# Mutating a minibinder against NapD

The target is the chaperone NapD from Reinekea.

Target sequence: MKNAVKVTPRQEEEHIVSVIVHVLPEHRLSVIQGMAQLTGVEIVADDAQGKSVLLISAPTAREVMVQIEIIQAMDGVLSAAMIAHHTESADSLNETIETPEGLTVQVAEQ

Starting binder sequence: MSEEEERERRWRMIRDILALIGLIYLFADIVYELIKSPGTNPEARREIRERPNDIGGKLIERLIEILREAEAQ

Co-folded model of the target and the binder:
Amino acid sequence: MKNAVKVTPRQEEEHIVSVIVHVLPEHRLSVIQGMAQLTGVEIVADDAQGKSVLLISAPTAREVMVQIEIIQAMDGVLSAAMIAHHTESADSLNETIETPEGLTVQVAEQ
Amino acid sequence: MSEEEERERRWRMIRDILALIGLIYLFADIVYELIKSPGTNPEARREIRERPNDIGGKLIERLIEILREAEAQ
């Protein structure tokens, strides 16, 4: 047992998703400010047409979906769609899964 | 390098790759719009030209960060 290695009894994991958000241009700035306040949400890029690229991370897929739902409910948000999803397991089992040969997060079965 | 430091670097690289995927997706959407409407009015043409440069710049920045992190290992 390396120093803190206890069994991996918890389902500690990290979910991270790439999300595309489309906002009415007149609401763009207010939505960007609102998204910047959300936990686990990083705004990668936005443009004047109201499209934004986000990274959302959380310990569970449900928490990621909650953040997406919050964004979808903001005034002026036309859509928020997940385009890629990666799960990192704390137990590190099946790391072959995290970076499987040939298939990466792009296989998030979109 | 300790195992935790290596895990943190891997996590950062994963985040950077996912961000890059999103930027590529947005860039492809912009390019598609440019191809679909090649003869638009001057105002729309100017806006379309400026959009790709902004997103393209962010793409390059993220790619450089990924490469820098890979070399720092």

Every structure and outcome here is a computer prediction, not a measurement.

## Trial 1

Q: Binder Leu18, in helix 1, rests against target Ile16 and makes a backbone hydrogen bond to target Ser18. What does Leu18→Ile do?

A: The mutation is predicted to be neutral, so the starting design remains the incumbent, the best so far. Isoleucine keeps both interactions and also reaches target Val17, Leu55 and His86. Either hydrophobic shape seems to fit, and additional contacts need not bring a gain.

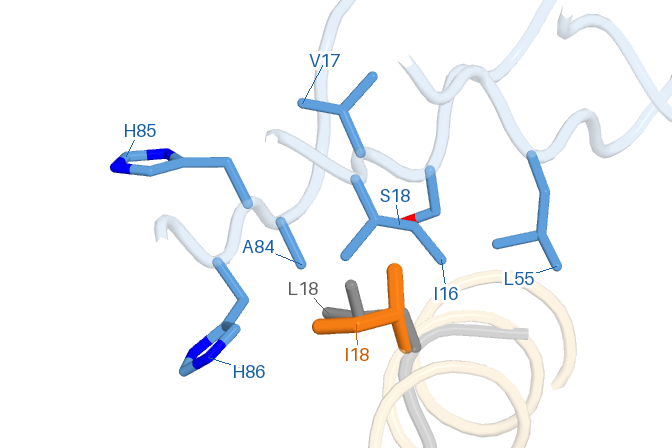
Leu18→Ile near target Ile16, Ser18 and His86, with the old side chain gray, the new one orange and target residues blue. Dashes in these pictures mark polar contacts in a single prediction; the discussion ignores those that don't recur across predictions.

## Trial 2

Q: Binder Ile55, in helix 2, only grazes target Ala45 and Asp46. How does Ile55→Thr fare?

A: It underperforms in silico and is dropped. The variant has no reliable placement on the target. Such faint contacts hardly explain the loss; perhaps the smaller, more polar threonine gives the binder's own helices less support.

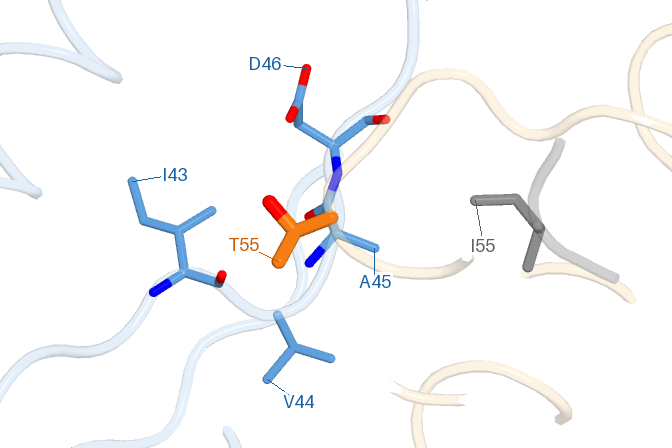
Ile55→Thr, overlaid on the earlier design's pose, near target Ala45 and Asp46.

## Trial 3

Q: Binder Glu3, at the start of helix 1, has no lasting contact with the target. What follows from Glu3→Trp?

A: Predicted binding is essentially unchanged, and the incumbent stays. Tryptophan finds no stable partner either, so its large ring probably lies too far from the interface to help.

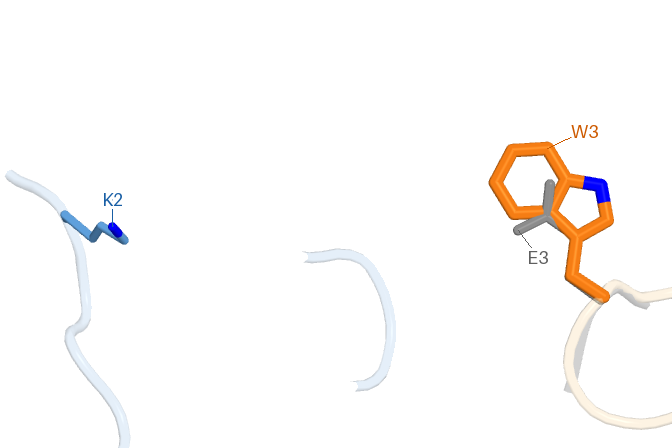
Glu3→Trp, shown with target Lys2.

## Trial 4

Q: Binder Arg15, in helix 1, lies against target Ile16 and Leu55, forms a salt bridge with target Glu42 and hydrogen-bonds to target Ser57. What happens with Arg15→Leu?

A: The mutation is predicted to be deleterious and is discarded. The binder's position becomes uncertain. Arginine likely suits this mixed surface because its carbon stem covers hydrophobic residues while its charged tip reaches polar ones. Leucine can do only the first job.

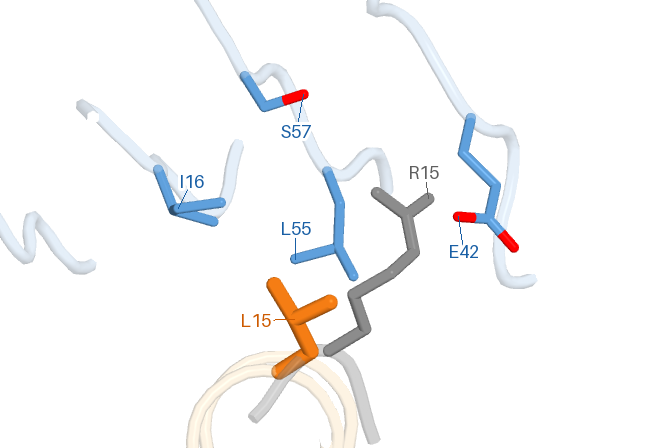
Arg15→Leu among target Ile16, Glu42, Leu55 and Ser57.

## Trial 5

Q: Binder Gly22, in helix 1, sits just within reach of target Ser18, Ile20, Val53 and Ile83. What is the effect of Gly22→Leu?

A: It is predicted to diminish binding sharply, and glycine stays. No dependable arrangement of the complex emerges. Glycine's lack of a side chain probably lets the helix lie close to the target's strands, and leucine would wedge them apart.

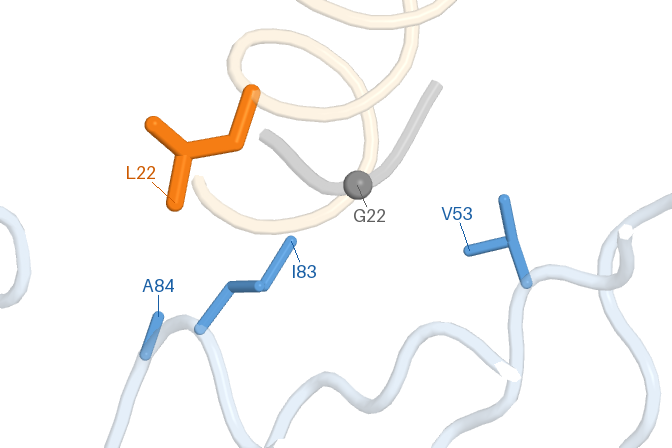
Gly22→Leu, overlaid on the earlier design's pose, near target Val53, Ile83 and Ala84.

## Trial 6

Q: Binder Lys58, in helix 2, leans on target Ala45. How does Lys58→Ile compare?

A: The variant underperforms the incumbent in silico and is set aside. Its docking is uncertain, so the cause is unclear. Lysine's flexible chain may reach the alanine more easily than branched isoleucine, and its charge may suit the acidic residues along that target strand.

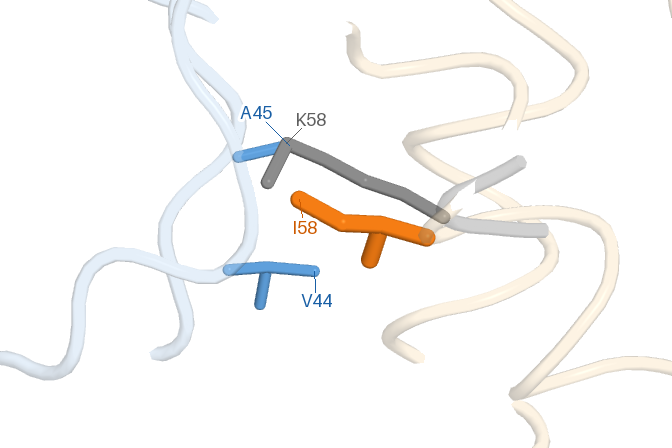
Lys58→Ile beside target Val44 and Ala45.

## Trial 7

Q: Binder Trp11, in helix 1, contacts target Glu14, Ile16 and Glu88. What does Trp11→Arg do?

A: This mutation is predicted to boost binding, and the variant becomes the incumbent. Arginine gives up the contacts with target Ile16 and Glu88 but stays against target Glu14, now forming a salt bridge with it. This acidic patch appears to favor a complementary charge over a broad aromatic ring.

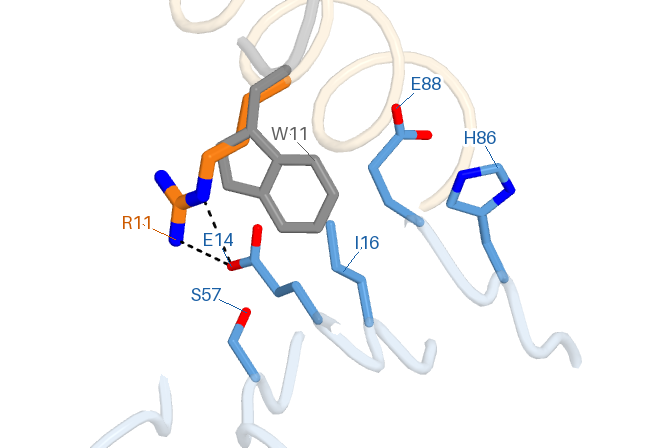
Trp11→Arg near target Glu14, Ile16 and Glu88.

## Trial 8

Q: Binder Asp29, in helix 1, forms a salt bridge with target Lys51. What comes of Asp29→Trp?

A: The prediction is that it diminishes binding, so it is not kept. Tryptophan lies against target Ile20, His22 and Lys51, but the salt bridge is gone, and binder Ala19 loses touch with target Leu55. The added packing apparently cannot replace the charge pair.

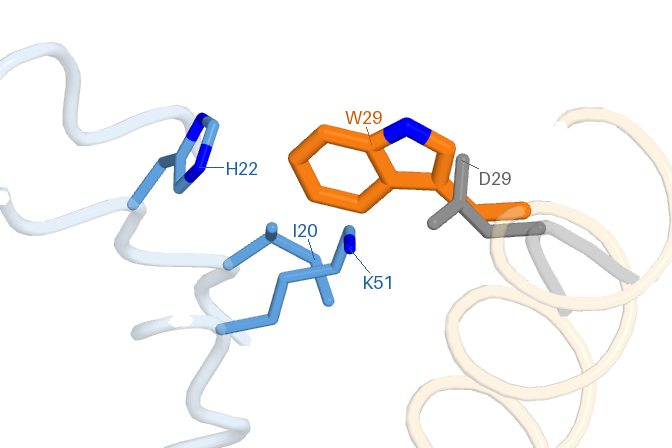
Asp29→Trp with target Ile20, His22 and Lys51.

## Trial 9

Q: With binder Asp29 still paired with target Lys51, what does Asp29→Glu do?

A: It outperforms in silico and takes over as the incumbent, alongside Arg11. Glutamate keeps the salt bridge and adds a hydrogen bond to target His22. Binder Leu26 also gains contact with target Ile20 and Ser52, and binder Ile30 with target Lys51. One extra methylene likely lets the acid reach both the lysine and the histidine.

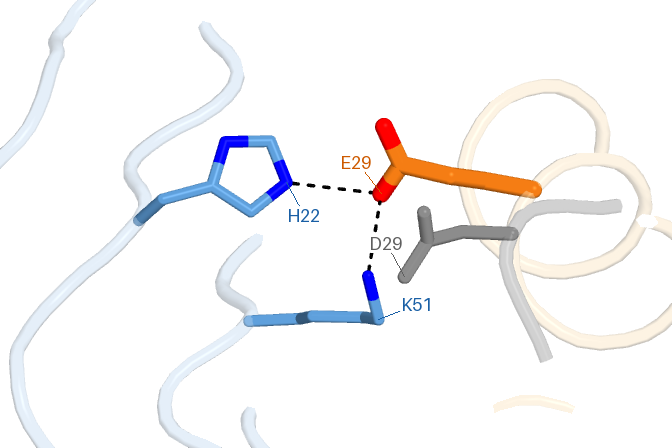
Asp29→Glu with target His22 and Lys51.

## Trial 10

Q: Binder Asp54, in helix 2, sits close to target Asp46, which is also negative. How does Asp54→His fare?

A: The mutation is predicted to be beneficial and joins Arg11 and Glu29 in the incumbent. Histidine hydrogen-bonds to the backbone of target Asp46, so a likely repulsion gives way to an attraction.

Other contacts shift too. Binder Arg51 gains a salt bridge with target Asp47 and contact with target Gln49, and binder Ile30 meets target Asp47. Binder Leu18 leaves target Ala84, and binder Leu26 leaves target Ile20 and Ser52.

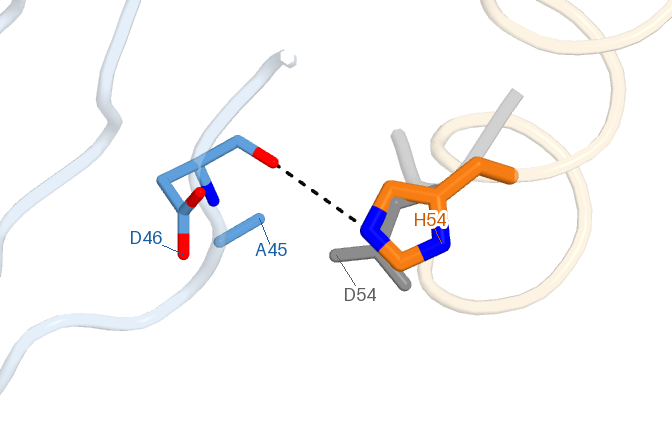
Asp54→His beside target Ala45 and Asp46.

## Trial 11

Q: Binder Arg62, in helix 2, forms a salt bridge with target Glu42. What happens with Arg62→Leu?

A: Binding is predicted to diminish, and the incumbent stands. Leucine makes no lasting target contact. Binder Leu18 and Leu26 regain the contacts lost in trial 10, but binder Ala19 leaves target Leu55, and binder Ile30 and Arg51 lose their links to target Asp47. Reaching Glu42 from here probably takes a long, positive side chain.

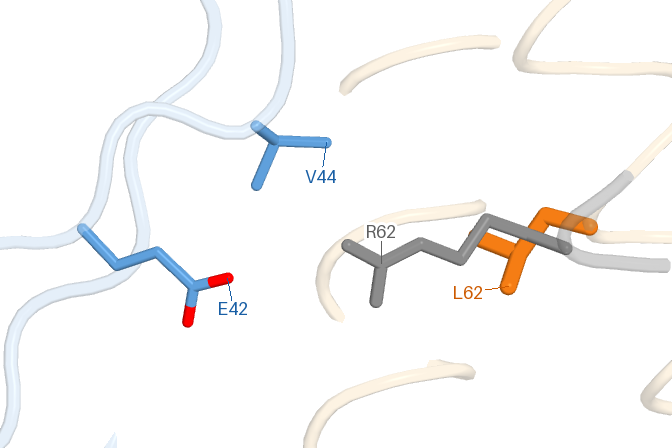
Arg62→Leu near target Glu42 and Val44.

## Trial 12

Q: Binder Leu26, in helix 1, nestles against target Lys51 and Val53. What is the effect of Leu26→Ala?

A: It is predicted to be deleterious, so leucine is retained. Alanine touches target Lys51 but no longer reaches Val53, probably leaving a hydrophobic gap. Binder Ile30 and Arg51 again lose their links to target Asp47. New contacts, from binder Leu18 to target Ala84 and binder Ile55 to target Lys51, do not appear to compensate.

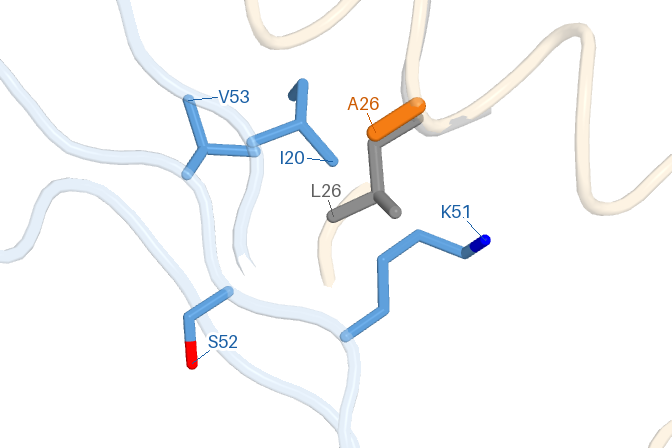
Leu26→Ala among target Ile20, Lys51, Ser52 and Val53.

## Trial 13

Q: Binder Leu18 still contacts target Ile16 and makes its backbone hydrogen bond to target Ser18. What does Leu18→Ile do in the present incumbent?

A: Once more the predicted effect is neutral, and leucine stays. Isoleucine preserves those interactions and extends to target Val17, Leu55, Ala84 and His86. Meanwhile, target Lys51 loses its salt bridge with binder Glu29 and its contact with binder Ile30. Gains and losses may cancel, or the position may simply accept either isomer.

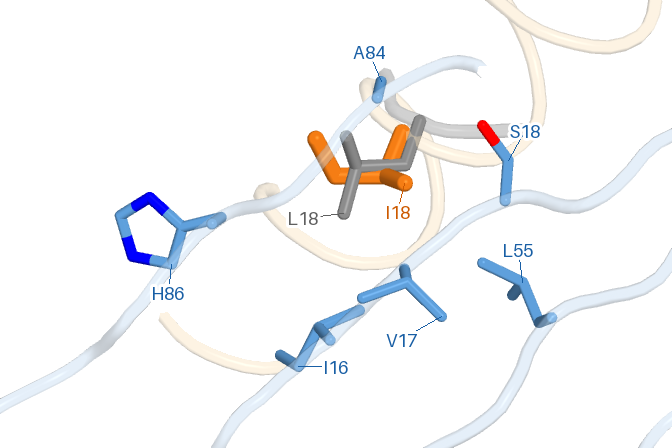
Leu18→Ile near target Ile16, Ser18, Ala84 and His86.

## Trial 14

Q: Binder Ile30, in helix 1, lies against target Asp47 and Lys51. How does Ile30→Leu compare?

A: Leucine underperforms in silico and is not adopted. It only brushes target Lys51 and misses Asp47, while binder Arg51 ends up near the like charge of target Lys51. The isomers are equal in size, so isoleucine's branch close to the backbone probably gives the better fit.

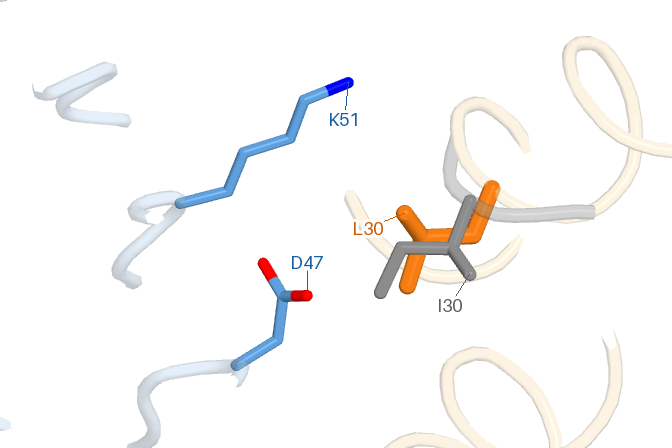
Ile30→Leu beside target Asp47 and Lys51.

## Trial 15

Q: Binder Glu3 remains without a stable target partner. What follows from Glu3→Asn?

A: The mutation is predicted to be neutral, leaving the incumbent in place. Asparagine makes no persistent contact either. With acidic, aromatic and small polar residues faring alike, this position appears to lie outside the interface.

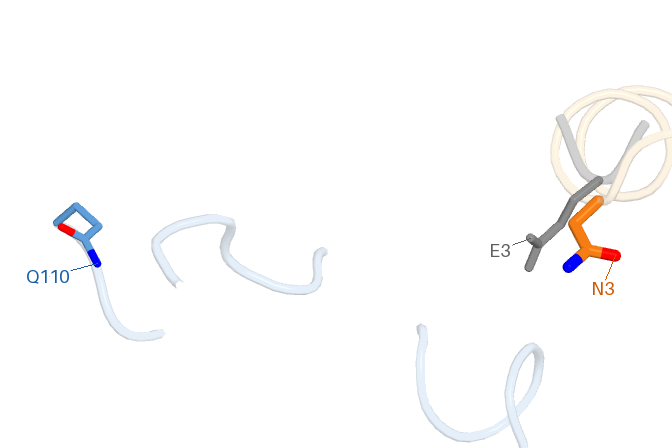
Glu3→Asn, shown with target Gln110.

## Trial 16

Q: Binder Leu23, in helix 1, rests on target Val44. What does Leu23→Val do?

A: It is predicted to be strongly deleterious and is discarded. Valine loses target Val44 and only skims Val53. Binder Leu18 and Leu26 gain contact with target Ala84 and Ile20, respectively, but binder Arg10 leaves target Glu88, and binder Ile30 and Arg51 lose their links to target Asp47. Valine is likely too short to brace the helix on Val44, and it is also a poorer helix former.

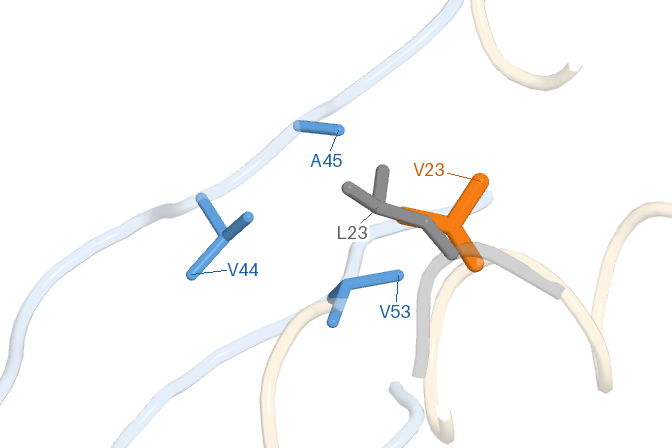
Leu23→Val near target Val44, Ala45 and Val53.

## The final design

The best design overall is the incumbent from trial 10, carrying Trp11→Arg, Asp29→Glu and Asp54→His. It outperforms the starting design by a wide margin in silico, and its interface is predicted with confidence.

Final binder sequence: MSEEEERERRRRMIRDILALIGLIYLFAEIVYELIKSPGTNPEARREIRERPNHIGGKLIERLIEILREAEAQ

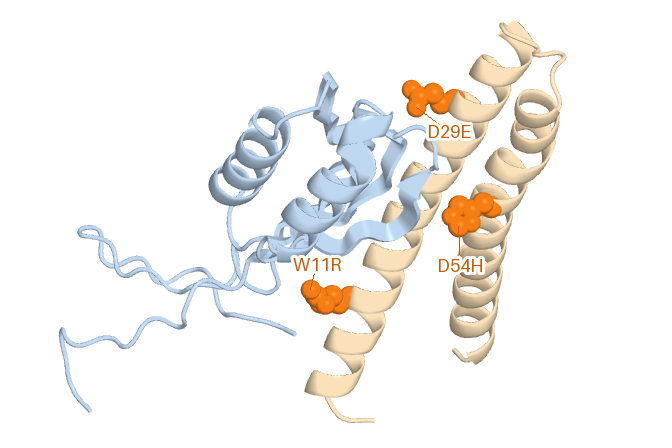
The whole final complex, with the target pale blue, the binder pale orange and the side chains that differ from the start as orange spheres.

## What this target wants from a binder

The predictions favor a helix lying close against the target's strands, with glycine at binder position 22 and well-fitted hydrophobic residues around it. Binder Leu23 covers target Val44, binder Leu26 covers target Val53, and binder Ile30 fits against target Asp47 and Lys51. Binder position 18 accepts leucine or isoleucine, and position 3 seems free to vary.

Around this core, the predictions favor complementary polar groups: binder Arg11 for target Glu14, binder Arg15 and Arg62 for target Glu42, and binder Glu29 for target Lys51 and His22. In helix 2, they prefer histidine to aspartate at position 54, beside target Asp46, and support keeping binder Ile55 and Lys58, for less certain reasons.

The changes they disfavor are adding bulk at binder position 22, shortening Leu23 or Leu26, reshaping Ile30, and trading a salt bridge for a hydrophobic side chain.